Side-chain substitutions in a minibinder against a DUF1893 protein

The site on this DUF1893 domain-containing protein from Bacillota poses a mixed chemical problem. It presents an exposed strand edge, a patch of hydrophobic side chains and many lysines and arginines, so a binder has to accommodate backbone hydrogen bonding, nonpolar surface and positive charge together. All structures and outcomes here are computed, not measured, with each effect resting on a prediction of the interface.

Target sequence: MDNLKVAKEKMIIDNRSLVVVKNGQIVFESSKKGIVPMYDLYNEGLTGKIYISDRFIGGGAAKFILNFEASTVEVFTNIISKGALNLLESKGIKVEYKKIVDKILNRTGDDFCPVEKISMENDDFNVFYNKLRDFLLQTKQI

Starting 70-residue binder: MEEFDFDEFSSPKLDIELMRFLNEDGTLSLVLQYNGPGFLYREVDVKNKKEAKEVAKEFVKEVKEKLKKQ

Co-folded model of the target and the binder:
Amino acid sequence: MDNLKVAKEKMIIDNRSLVVVKNGQIVFESSKKGIVPMYDLYNEGLTGKIYISDRFIGGGAAKFILNFEASTVEVFTNIISKGALNLLESKGIKVEYKKIVDKILNRTGDDFCPVEKISMENDDFNVFYNKLRDFLLQTKQI
Amino acid sequence: MEEFDFDEFSSPKLDIELMRFLNEDGTLSLVLQYNGPGFLYREVDVKNKKEAKEVAKEFVKEVKEKLKKQ
């Protein structure tokens, strides 16, 4: 049984942004934009060993992955930032990716995207989470 | 002065998402995604912001043509 392959194929074939597999079964899937799927996944409170396919992974997504109650075994992504890859691998998570990038940029291309800025400015997960939640509420993404 | 204006490229009305990534060599990776009927996804490397704008304009044109046929 290849749990990561199941997650990856669901994401690609059905155009999902995030798919999570546990014990060979899809236990979470989303087509929402940005960081919202990771935010929703965190609040599901999943436990056990999980395998994640996520279309794009930056530092914010990496922080979520490292702070789930569940233990993430392996991740697939199309595009991952250098910082996110280093962080996940330093914690023993196996990462398969198509492309590594330096930065995830904002709308105008002149700075980091807002989620990445919040992540970079706040090392503590609880502070990051609360500031991210406030941002998502203010921008009506949740 | 003004490098980019992506208002027509990231349009909630057309359900188009544009993401930009900076590569280590200074080039850009773009992801353009149309989430409406038919779904369209394009990932492309471009040398600079001018090329990014050209690619985004072509993607929007493709989406508009798709909507005319529906």

In the starting model, the binder's first strand pairs through Arg20 and Leu22 with target Asp102, Lys103 and Leu105. Binder Met19, Phe21 and Val31 gather around target Phe56. Each mutant is made from the running best, initially this design, and compared with it.

The first mutant changes binder Asp15 to Gln, and predicted binding holds. The aspartate forms a loop salt bridge with target Lys33, while the neutral glutamine finds no steady partner. That bridge appears dispensable on its own. The starting design remains the running best.

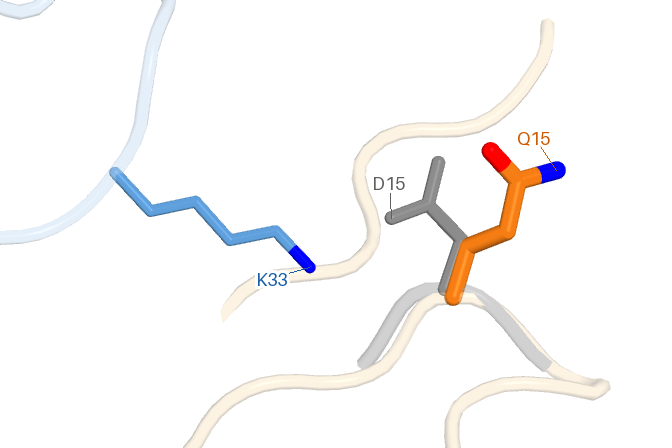
Asp15 to Gln near target Lys33, with the old side chain gray, the new one orange and target residues blue. These views use one predicted model apiece and draw its polar contacts as dashes; the text counts only contacts that most of the models share.

Given Phe21 to Tyr and Glu24 to Trp, the variant is expected to fall far short of the running best. Binder Phe21 had rested against target Phe56, Ile79, Val101 and Ile104, and Glu24 had paired with target Lys82. The mutant cannot be placed reliably on the target. A hydroxyl may be costly in that hydrophobic patch, but the bulky tryptophan could also be responsible. Both are dropped.

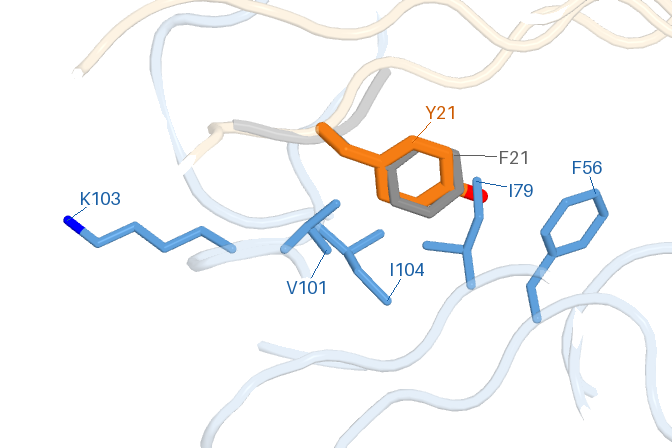
Phe21 to Tyr among target Phe56, Ile79, Val101, Lys103 and Ile104.

With Glu17 to Arg, modelled engagement with the target fades. Both side chains lie against target Lys33, so replacing an acid with a base plausibly makes that contact less favorable. Elsewhere, binder Glu43 gains a hydrogen bond to target Asn78, and binder Ser29 loses one to target Lys99. Glu17 stays.

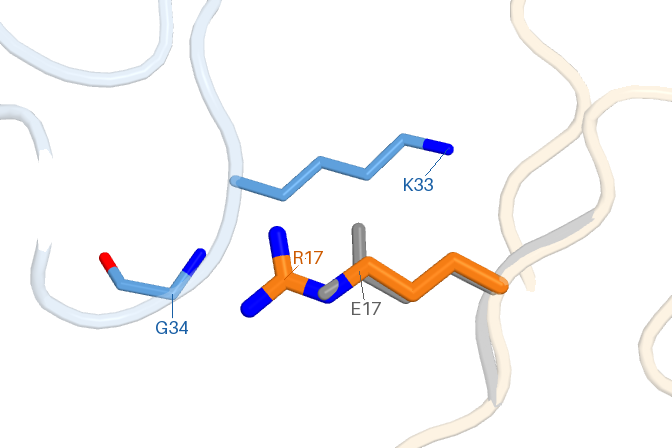
Glu17 to Arg beside target Lys33 and Gly34.

The next mutant combines Phe6 to Trp with Gln33 to Ile, and predicted binding is enhanced. On the binder's second strand, Ile33 trades a hydrogen bond to target Arg55 for packing against Arg55 and Phe56. In the first helix, Trp6 grazes target Arg107, where phenylalanine had no steady contact. Binder Tyr41 also gains a hydrogen bond to target Asn78. Extra nonpolar coverage may explain the gain, though neither substitution is isolated. This becomes the running best.

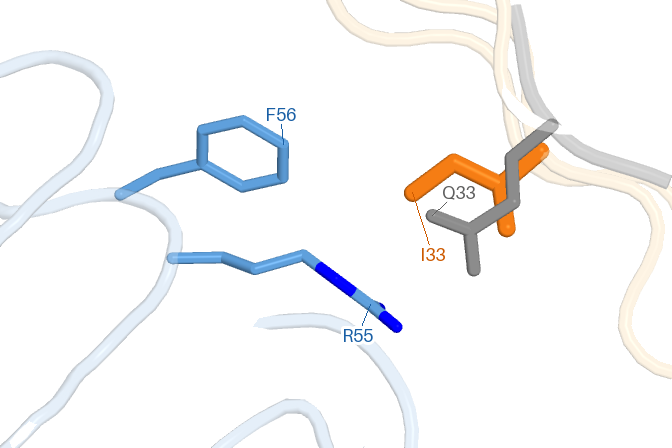
Gln33 to Ile beside target Arg55 and Phe56.

Computed binding with Ser29 to Leu and Lys49 to Ile improves. Position 29, on the second strand, gives up its hydrogen bond to target Lys99 and settles against target Ile79, a natural partner for leucine. Position 49, in the second helix, only brushes target Thr108 before and after. Binder Glu43 takes over the Lys99 salt bridge from Asp45, and binder Tyr41 meets target Phe56. The pair shares the credit and is carried forward.

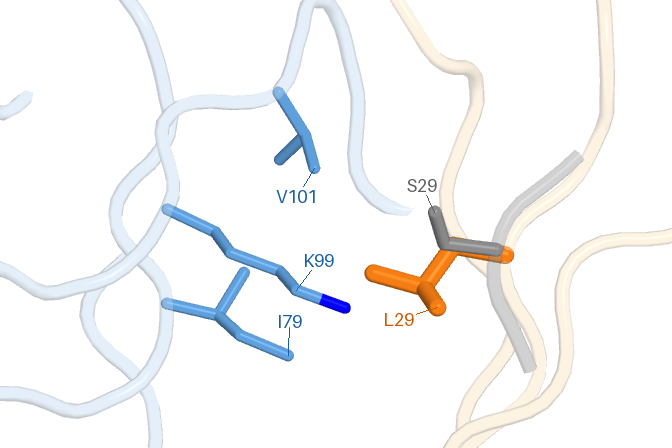
Ser29 to Leu near target Ile79, Lys99 and Val101.

Given Arg20 to Leu, the variant is expected to surpass the running best. Backbone pairing with target Leu105 persists, and the new side chain packs against that leucine in place of arginine's contacts with target Arg107. Binder Ile49 closes onto target Thr108, while binder Asp7 loses its bridge to Arg107 and Tyr41 leaves Phe56. Matching two leucines and removing a positive charge beside Arg107 probably outweigh these losses. Leu20 is kept.

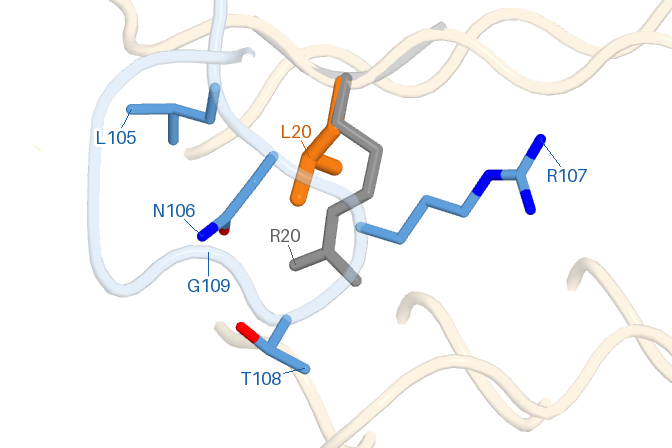
Arg20 to Leu alongside target Leu105 through Gly109.

The Leu22 to Glu variant's predicted engagement remains steady. Glutamate keeps the backbone bonds to target Asp102 and Lys103 and still lies against Lys103 and Leu105. It adds a salt bridge to Lys103 but brings a like charge close to Asp102, and the two effects may cancel. Leu22 stays.

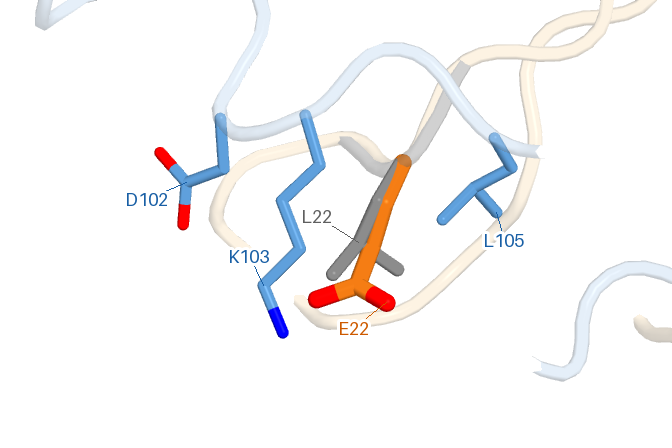
Leu22 to Glu beside target Asp102, Lys103 and Leu105.

In the Ser10 to Asp mutant, modelled binding is enhanced. Serine, in the first helix, had no lasting target contact, whereas aspartate forms a salt bridge with target Arg107. This charge pairing likely accounts for the gain, despite binder Tyr41 losing its hydrogen bond to target Asn78. The mutant becomes the running best.

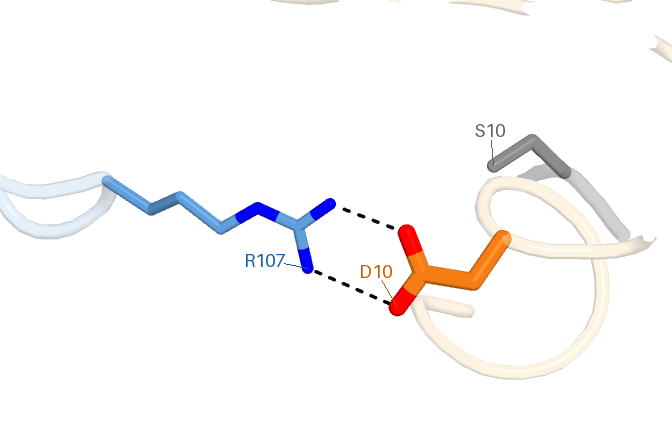
Ser10 to Asp near target Arg107, with the old binder laid onto the new pose.

Predicted binding with Ile16 to Ala and Glu17 to Leu worsens. Ala16 preserves the backbone hydrogen bond to target Lys33. Glu17 had packed against Lys33 and hydrogen-bonded to the backbone of target Gly34, but leucine only skims Lys33 and Phe56. Binder Asp15 also loses its salt bridge. This loop seems to prefer a polar partner, although the smaller residue at 16 may contribute. Neither is kept.

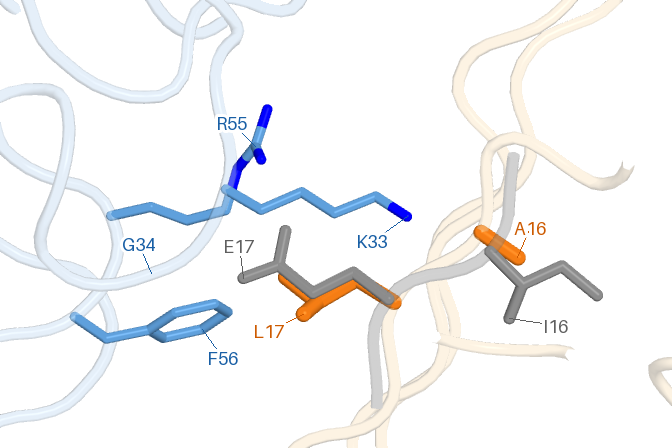
Glu17 to Leu and Ile16 to Ala near target Lys33, Gly34, Arg55 and Phe56.

Given Leu22 to Ile and Val31 to Thr, the variant is expected to roughly equal the running best. Ile22 retains the strand pairing and the packing on target Lys103 and Leu105, though not on Asp102. Thr31, similar in shape to valine, still meets target Phe56. New contacts from binder Leu18 to target Arg107 and binder Met19 to target Ile104 bring no clear benefit. The running best stands.

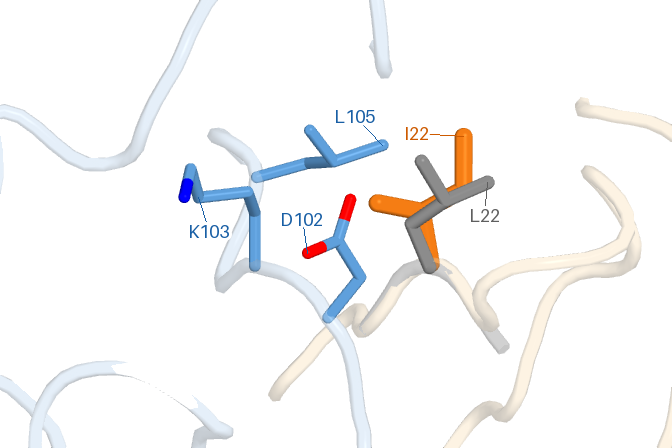
Leu22 to Ile beside target Asp102, Lys103 and Leu105.

With Asp15 to Trp and Glu17 to Tyr, computed engagement fades. Trp15 has no stable contact to replace the bridge to target Lys33. Tyr17 lies against that lysine but lacks the bond to target Gly34, and binder Ile16 loses its backbone bond. Binder Asp10 picks up Lys33 and binder Asn35 bonds to target Ser31, apparently without making up for the two lost acids. The pair is discarded.

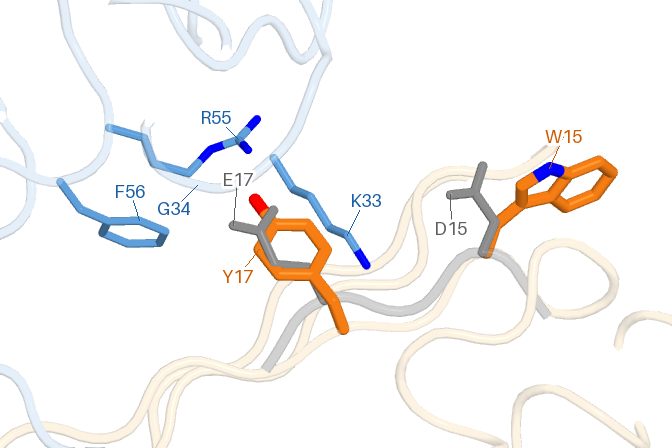
Glu17 to Tyr and Asp15 to Trp near target Lys33, Gly34, Arg55 and Phe56.

Another mutant carries Glu17 to Ile and Phe21 to Leu, and predicted binding is diminished. Ile17 touches target Lys33 but has no bond to Gly34. Leu21 keeps target Val101 and loses Phe56, Ile79 and Ile104, suggesting that it is too small to span the patch. Binder Leu29 also leaves Ile79, and binder Asp15 loses its bridge. Either substitution could be responsible, and neither is retained.

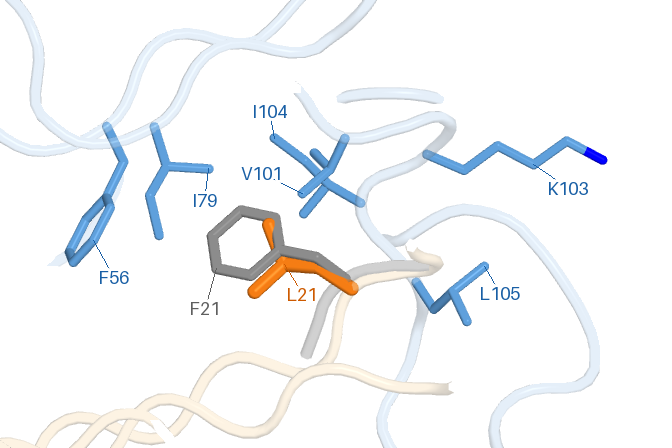
Phe21 to Leu among target Phe56, Ile79, Val101 and Ile104.

Modelled binding with Asn23 to His holds. At this end of the first strand, asparagine makes only glancing contact with target Val101 and Asp102, and histidine adds an equally faint touch on Ile100. The position seems peripheral, and Asn23 stays.

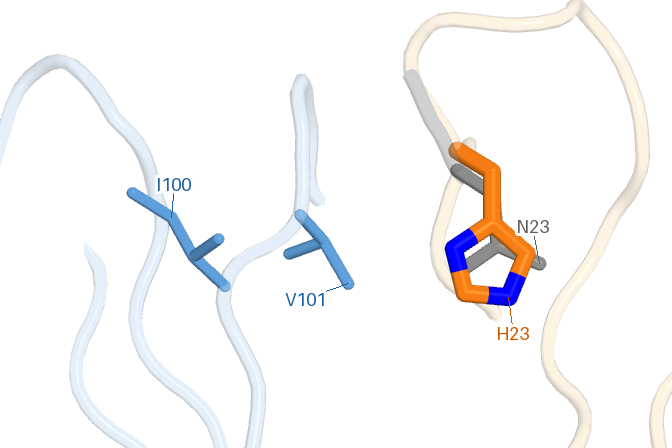
Asn23 to His near target Ile100 and Val101.

Given Ile16 to Leu and Leu22 to Val, the variant is expected to fall short of the running best. Both positions keep their backbone bonds. Val22 stops packing against target Asp102, but so did Ile22 without a clear penalty, and binder Glu24 gains contact with target Ile100. The contacts do not explain this decline. Both are dropped.

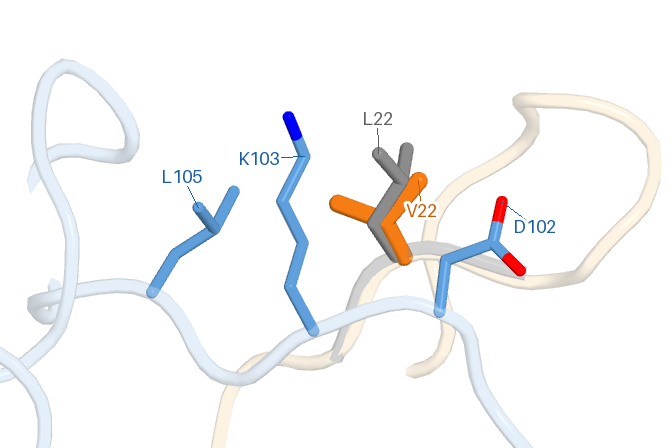
Leu22 to Val beside target Asp102, Lys103 and Leu105.

The Glu24 to Val variant's predicted engagement remains steady. In the running best, this loop glutamate only grazes target Lys82, Ile100 and Asp102. Valine sits more closely against Lys82, Val101 and Asp102, yet the added packing brings no evident advantage. Glu24 stays.

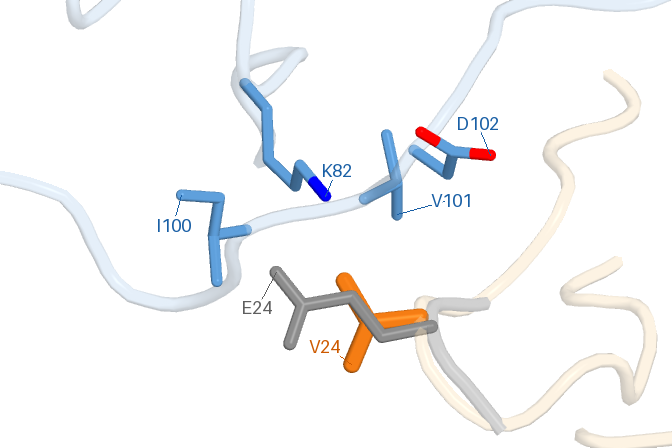
Glu24 to Val near target Lys82, Ile100, Val101 and Asp102.

In the Leu22 to Asn mutant, computed binding is diminished. The backbone bonds survive, but the short polar side chain packs only against target Leu105, losing Asp102 and Lys103. Leucine, isoleucine and glutamate all lie along Lys103, so that contact may matter, though the valine double mutant suggests it is no guarantee. Leu22 is retained.

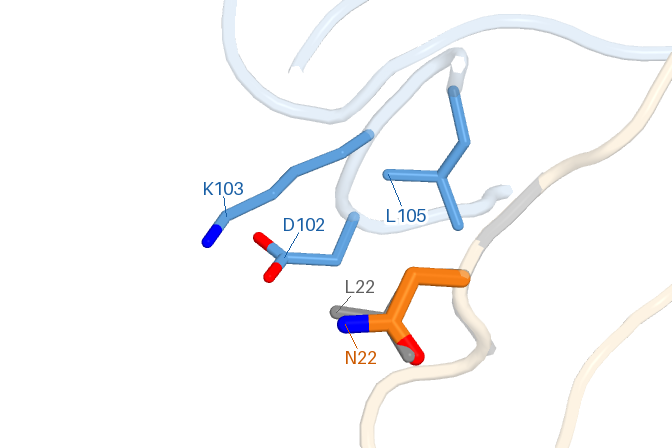
Leu22 to Asn beside target Asp102, Lys103 and Leu105.

The best design overall carries Phe6 to Trp, Ser10 to Asp, Arg20 to Leu, Ser29 to Leu, Gln33 to Ile and Lys49 to Ile. Its interface is modelled with confidence, and it is predicted to bind far better than the start.

Final binder: MEEFDWDEFDSPKLDIELMLFLNEDGTLLLVLIYNGPGFLYREVDVKNIKEAKEVAKEFVKEVKEKLKKQ

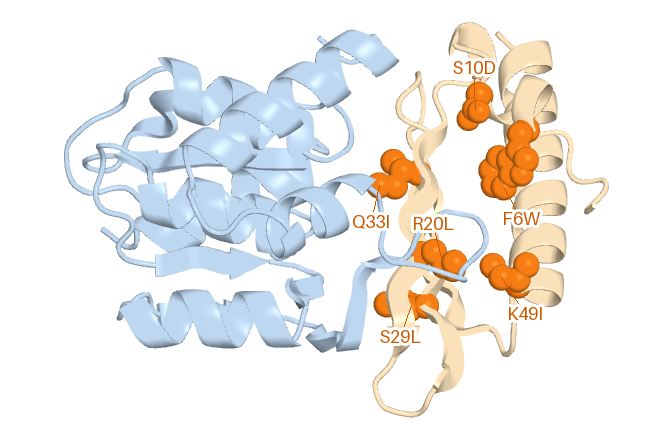
The final complex, with the target pale blue, the binder pale orange and side chains that differ from the start as orange spheres.

The predictions favor a binder that pairs its backbone at positions 20 and 22 with the target's strand edge, placing leucine at 20 against target Leu105. Position 22 accepts leucine, isoleucine or glutamate along target Lys103. They also favor a nonpolar face over target Phe56 and Ile79, centered on binder Phe21 and flanked by Met19, Leu29, Val31 and Ile33. Binder Trp6 and Ile49 add contacts around target Arg107 and Thr108, although their separate value is untested.

Acids are favored at particular spots, with binder Asp10 facing target Arg107 and binder Glu17 facing target Lys33 and Gly34. Binder positions 15, 23 and 24 each tolerate the single substitution tried. The predictions argue against arginine at 17 or 20 and asparagine at 22. They also discourage nonpolar or aromatic residues at 17 and replacements for Phe21, though that evidence comes only from double mutants.